# Mutations in a nanobody designed against phosphocarrier protein NPr

The target was NPr, a phosphocarrier protein from Alphaproteobacteria.

Target sequence: MQDTYSERFEIINEKGLHARAAAKLVETVERYDATAEIFKDGLQACGNSIMGLLMLAASRGTFIDVNTNGNQAKDLSEAIGVLIAARFGEDF

Starting nanobody sequence: QLQLVESGGGLVQAGGSMRLSCAASRNVDILYMGWHRQAPGKQRELVAKIDLFGIDYADSVKGRFTISRDNTKNTVYLQMNSLKVEDTAVYYCAAIVAEDYKLYWGQGTQVTVSS

The site on NPr comprised two helical stretches, K24 to R31 and S77 to A86, with strand residues E7 and F9 and adjoining loops. Numbering is sequential along each chain and follows no antibody scheme. All structures and effects on binding were computed, and none was tested experimentally. Each variant was made from, and compared with, the best design so far, termed the parent. All mutations were in the binder.

## 1. L52P, F53V and I96L

This variant's predicted grip on NPr was looser than the starting design's. Neither could be placed reliably on the target, so contacts could not explain the effect of these CDR2 and CDR3 mutations. The parent was retained.

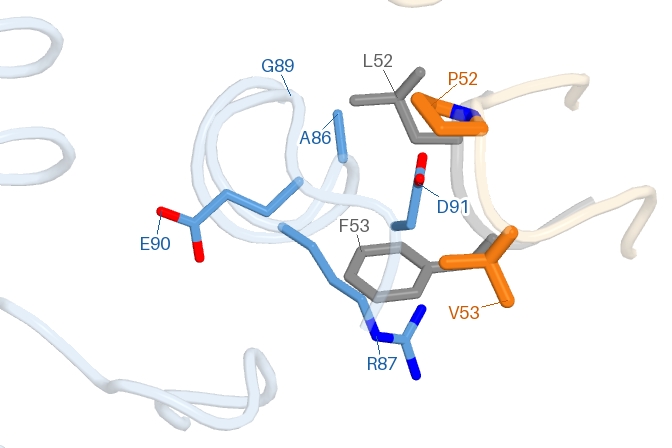
L52P and F53V near target A86, R87 and G89, with the parent overlaid on the variant's pose (old side chains gray, new orange, target blue). Here and below, any dashes link polar atoms that lie close in one sampled model; the text goes by what most predictions agree on, which may be fewer bonds.

## 2. D29Y, F53Y and Y101L

These mutations, one in each CDR, were together expected to weaken binding. The binding mode remained uncertain, leaving no structural explanation, and they were dropped.

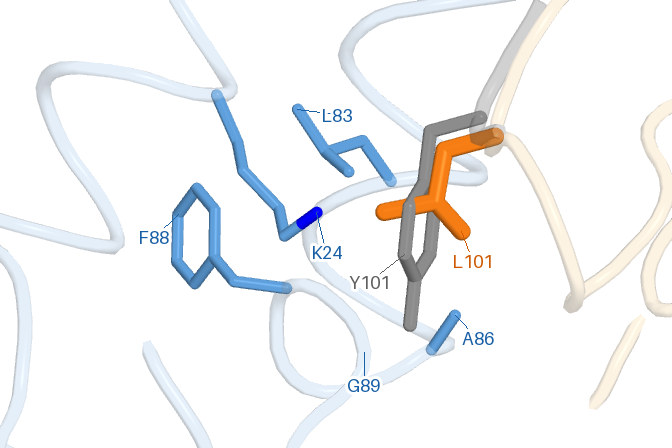
Y101L near target K24, L83 and F88, with the parent overlaid on the variant's pose.

## 3. L103W

The computed verdict on L103W was improved binding. The binder now adopted a defined position, with W103 in CDR3 resting against target A86 and hydrogen-bonding to the A85 backbone. Unlike leucine, tryptophan offers a broad ring and an NH donor, which probably suited a helix surface left accessible by small alanines. This variant became the parent.

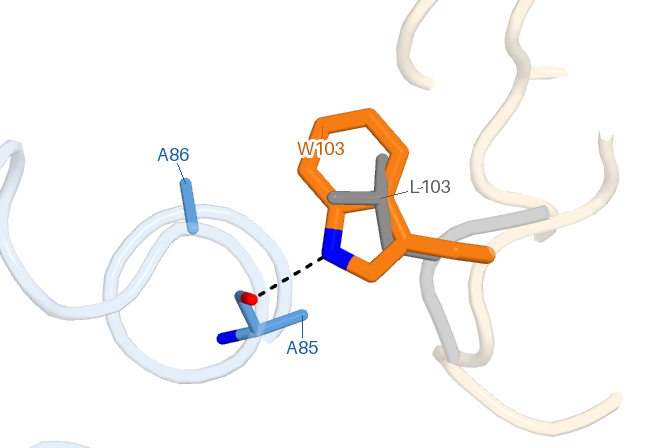
L103W beside target A85 and A86.

## 4. D51L

The D51L variant's modeled grip was far looser than the parent's. Binder D51 in CDR2 had only grazed target V82, yet with leucine no reliable complex emerged. That marginal contact did not explain the loss, and the parent was kept.

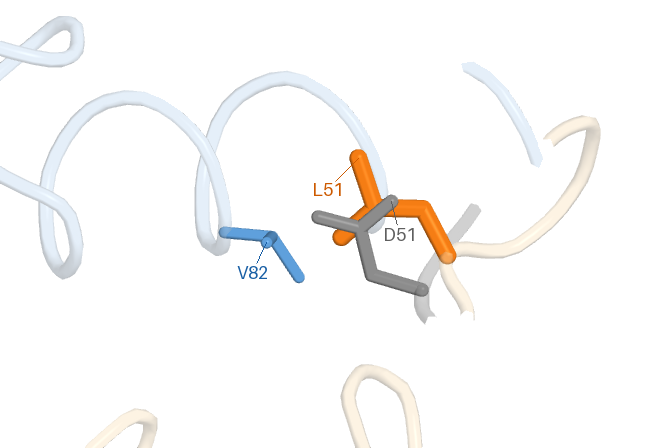
D51L beside target V82.

## 5. D29E, L31F and W103P

This combination was expected to weaken binding greatly and was discarded. In CDR1, D29 had lain near the like-charged target E78, while L31 had touched target E78 and V82. The variant lacked a dependable pose. Glutamate kept the negative charge, phenylalanine added bulk and proline removed the hydrogen-bond donor to target A85, but their effects could not be separated.

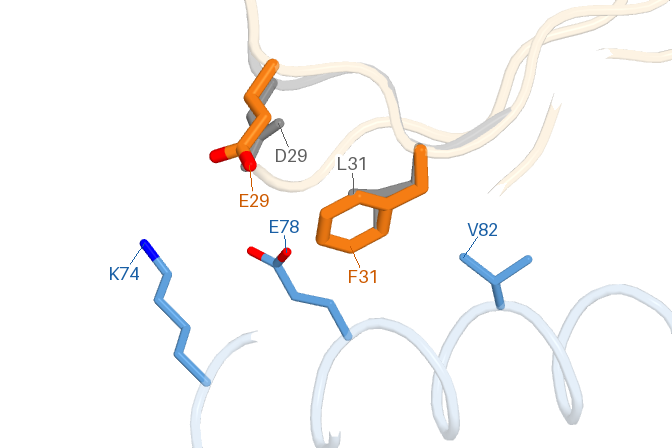
L31F and D29E near target K74, E78 and V82, with the variant overlaid on the parent's pose.

## 6. W103F

The predicted result of W103F was sharply reduced binding, and the binder's placement became uncertain. Phenylalanine is aromatic but smaller than tryptophan and has no NH, suggesting that the bond to target A85, the larger surface against A86, or both had mattered. W103 was retained.

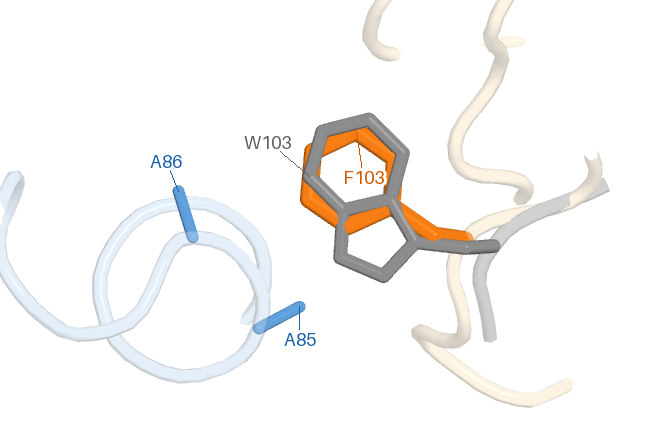
W103F beside target A85 and A86.

## 7. D29N, L31P and W103Y

This variant was predicted to hold NPr more loosely and was set aside. It neutralized the charge near target E78, altered the residue against E78 and V82, and replaced the indole bonded to A85. With no trustworthy pose, the decline could not be traced to any one mutation.

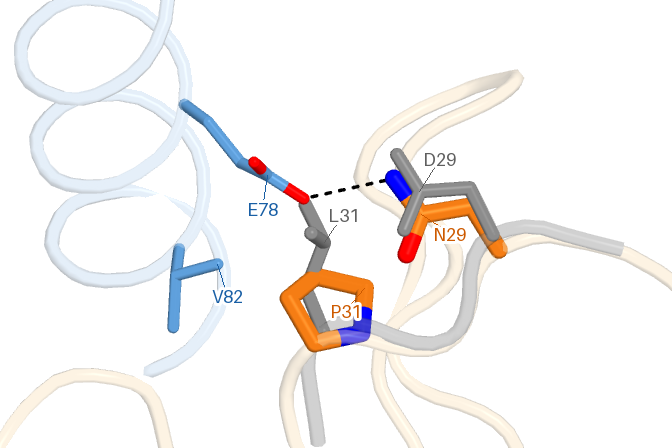
L31P and D29N beside target E78 and V82.

## 8. Y101H

Y101H was expected to weaken binding substantially. Binder Y101 in CDR3 had bridged target E7 and F9 on the strand and E78 and G81 on the helix, whereas the variant had no well-defined position. The smaller, more polar imidazole may have filled this space poorly. The parent was unchanged.

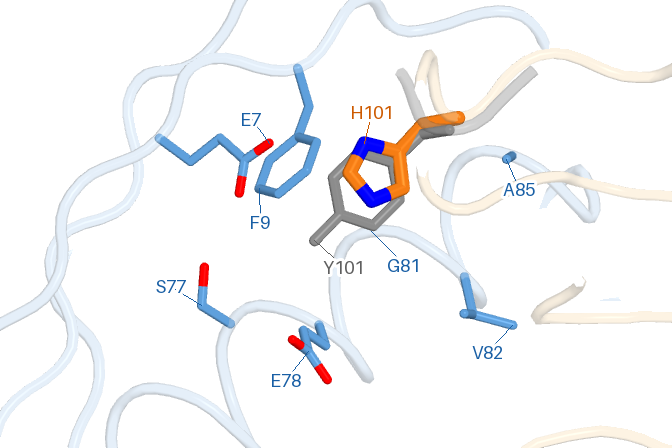
Y101H among target E7, F9, E78 and G81.

## 9. F53Y

The modeled verdict on F53Y was greatly reduced binding. Binder F53 in CDR2 had lain against target T28, A79 and V82, and no reliable arrangement was found with tyrosine. Its added hydroxyl may have lacked room or a hydrogen-bond partner in that largely nonpolar patch. F53 was kept.

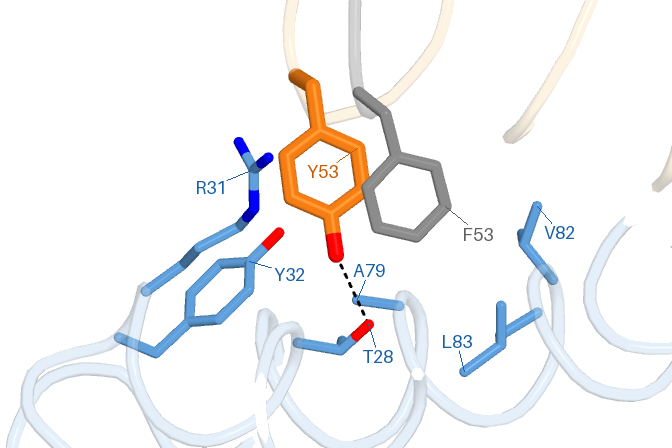
F53Y among target T28, R31, A79 and V82.

## 10. I30V, I55T and W103T

The computed grip of this variant was far looser, and it was rejected. Neither binder isoleucine had touched NPr consistently, whereas W103 had engaged target A85 and A86. Losing tryptophan was a plausible cause, although the variant's pose was unresolved and indirect effects of the other mutations remained possible.

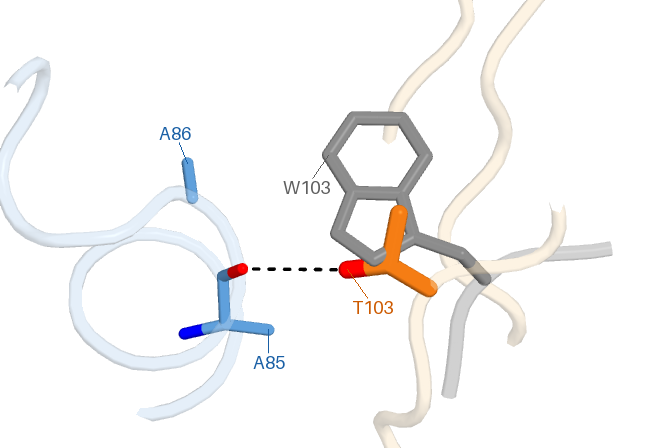
W103T beside target A85 and A86.

## 11. Y101N

Y101N was predicted to weaken binding markedly and was not adopted. The variant could not be positioned with confidence. As with histidine, a small polar side chain probably failed to replace the tyrosine's packing across target E7, F9, E78 and G81.

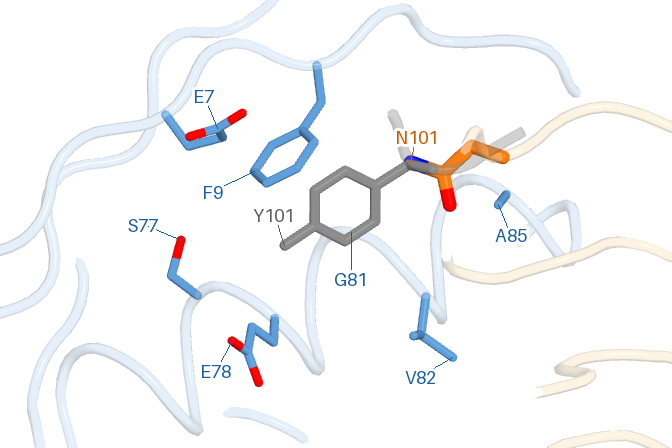
Y101N among target E7, F9, E78 and G81.

## 12. D29N, L52N and Y101L

The computed outcome of these mutations was much reduced binding. They removed the charge near target E78, made polar a residue that had touched E78 and A79, and took away the ring against F9. No dependable pose remained. Lost packing was a reasonable explanation, though no mutation was isolated, and the parent stood.

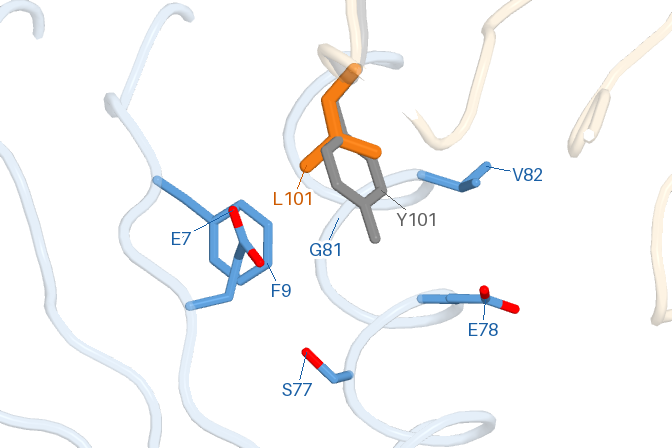
Y101L near target E7, F9 and E78, with the variant overlaid on the parent's pose.

## 13. L31P

The L31P variant's predicted grip was tighter than the parent's. Binder P31 touched target E78 and V82, as leucine had. Elsewhere, binder A98 gained contact with target E78, and binder Y101 gained target V82 while losing E7. Proline restricts the backbone and may have adjusted how the loops met the helix. Its benefit had not been apparent alongside D29N and W103Y in variant 7. The single mutant became the parent.

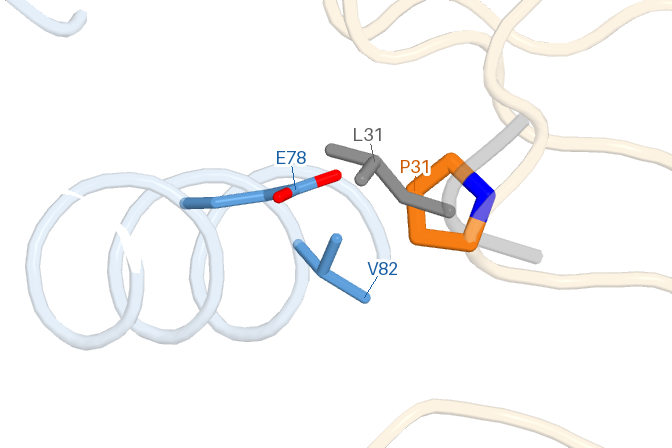
L31P beside target E78 and V82.

## 14. D51L, G54F and D100N

Together, these mutations were expected to strengthen binding greatly. None of the replaced residues had made persistent contact in the parent. In a shifted pose, binder L51 met target L83 and A86, and binder F54 lay against target K24 and E27, while N100 still made no steady contact. Binder K49 gained a hydrogen bond to the target G89 backbone, binder L52 exchanged target E78 for L83, and binder F53 lost target A79.

Broader nonpolar packing by CDR2 probably helped, although no single mutation could be credited. D51L alone had been very unfavorable in variant 4, so its effect may have depended on P31, the accompanying mutations or the shifted pose. All three mutations were carried forward.

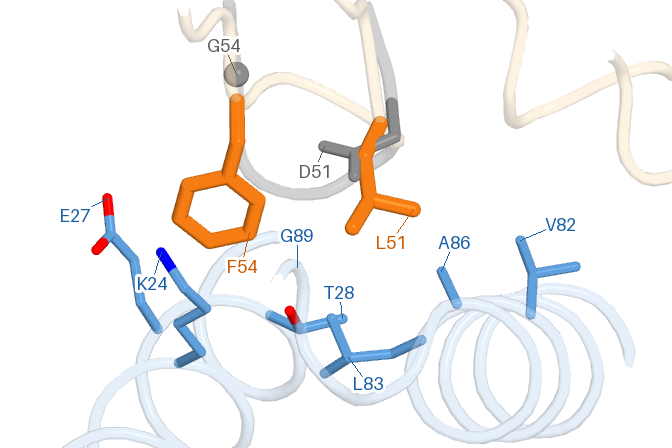
D51L and G54F near target K24, E27, L83 and A86, with the parent overlaid on the variant's pose.

## 15. F54L

The predicted verdict on F54L was severely reduced binding. Leucine only brushed target K24 and E27, against which phenylalanine had rested. Although charged at their tips, lysine and glutamate have hydrocarbon stems, which the larger, flat ring probably covered better. F54 was retained.

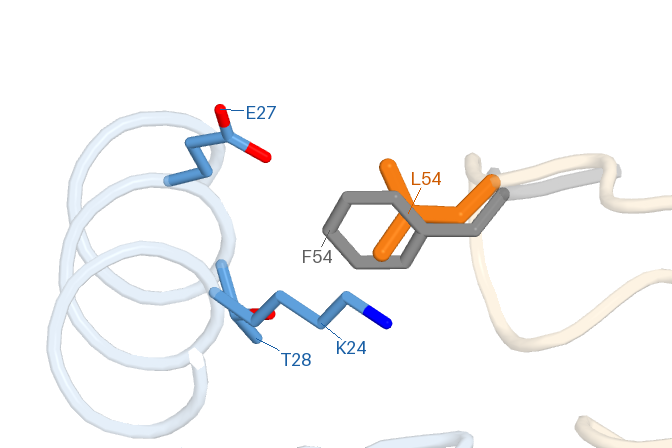
F54L beside target K24, E27 and T28.

## 16. Y101V

The Y101V variant's modeled hold was far looser. In this parent, binder Y101 hydrogen-bonded to target E7 and touched E7, F9, E78, G81 and V82. Valine kept only the V82 contact, apparently being too short to reach the strand, and was rejected.

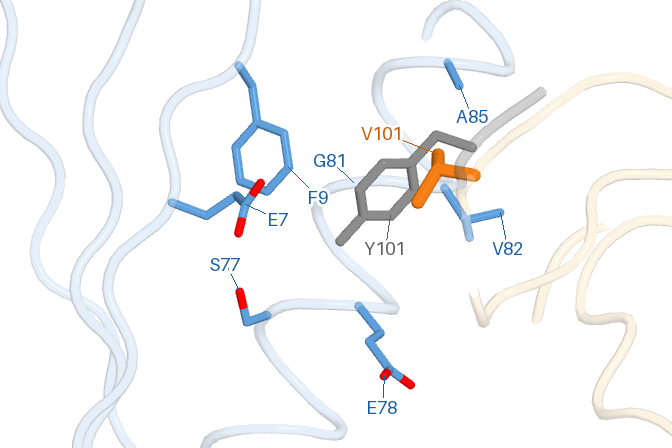
Y101V among target E7, F9, E78, G81 and V82.

## 17. F54N, I96V and Y101W

This combination was expected to weaken binding. Binder N54 traded packing against target K24 and E27 for a hydrogen bond to E27. Binder V96 kept target V82 but lost A85 and A86. Binder W101 preserved the tyrosine's packing, but bonded to the target E78 backbone instead of E7. The new bonds may have only partly offset these losses, though individual effects were unresolved. The parent was kept.

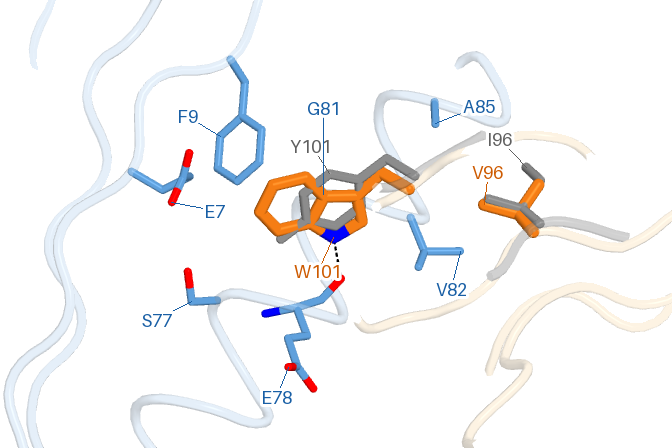
Y101W and I96V among target E7, F9, E78, V82 and A85.

## Final design and preferences of the site

The best design was variant 14, carrying L31P, D51L, G54F, D100N and L103W. Its interface was modeled with confidence, and its predicted binding far exceeded that of the starting nanobody.

Final sequence: QLQLVESGGGLVQAGGSMRLSCAASRNVDIPYMGWHRQAPGKQRELVAKILLFFIDYADSVKGRFTISRDNTKNTVYLQMNSLKVEDTAVYYCAAIVAENYKWYWGQGTQVTVSS

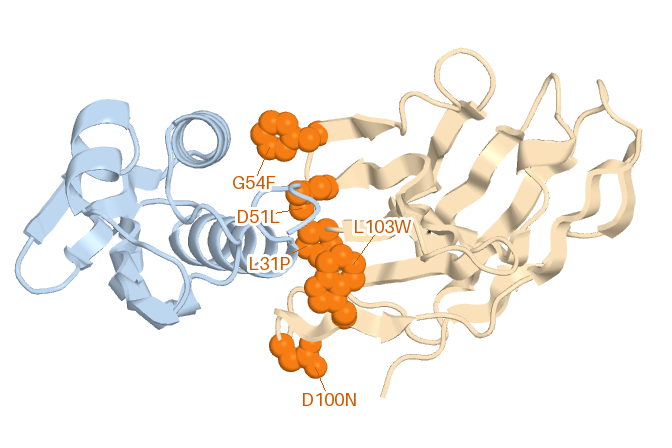
The final complex, with NPr pale blue, the nanobody pale orange and side chains differing from the start as orange spheres.

The predictions favored nonpolar coverage of the target helix bearing A79, V82, L83, A85 and A86, supplied by binder P31, Y32, L51, L52 and I96. Large aromatic residues extended this core. Binder F53 met target E27, T28 and R31, and binder F54 met target K24 and E27. Tyrosine was preferred at binder position 101, spanning helix and strand and bonding to target E7, as was tryptophan at 103, bonding to the target A85 backbone. Binder K49 added a bond to the backbone of target G89.

The predictions disfavored smaller side chains at binder positions 54, 101 and 103, and an added hydroxyl at 53. Proline was favored at 31, whereas leucine at 51 was favored only in combination. Binder D29 remained near the like-charged target E78, but because it was never mutated alone, the value of removing that charge was not established.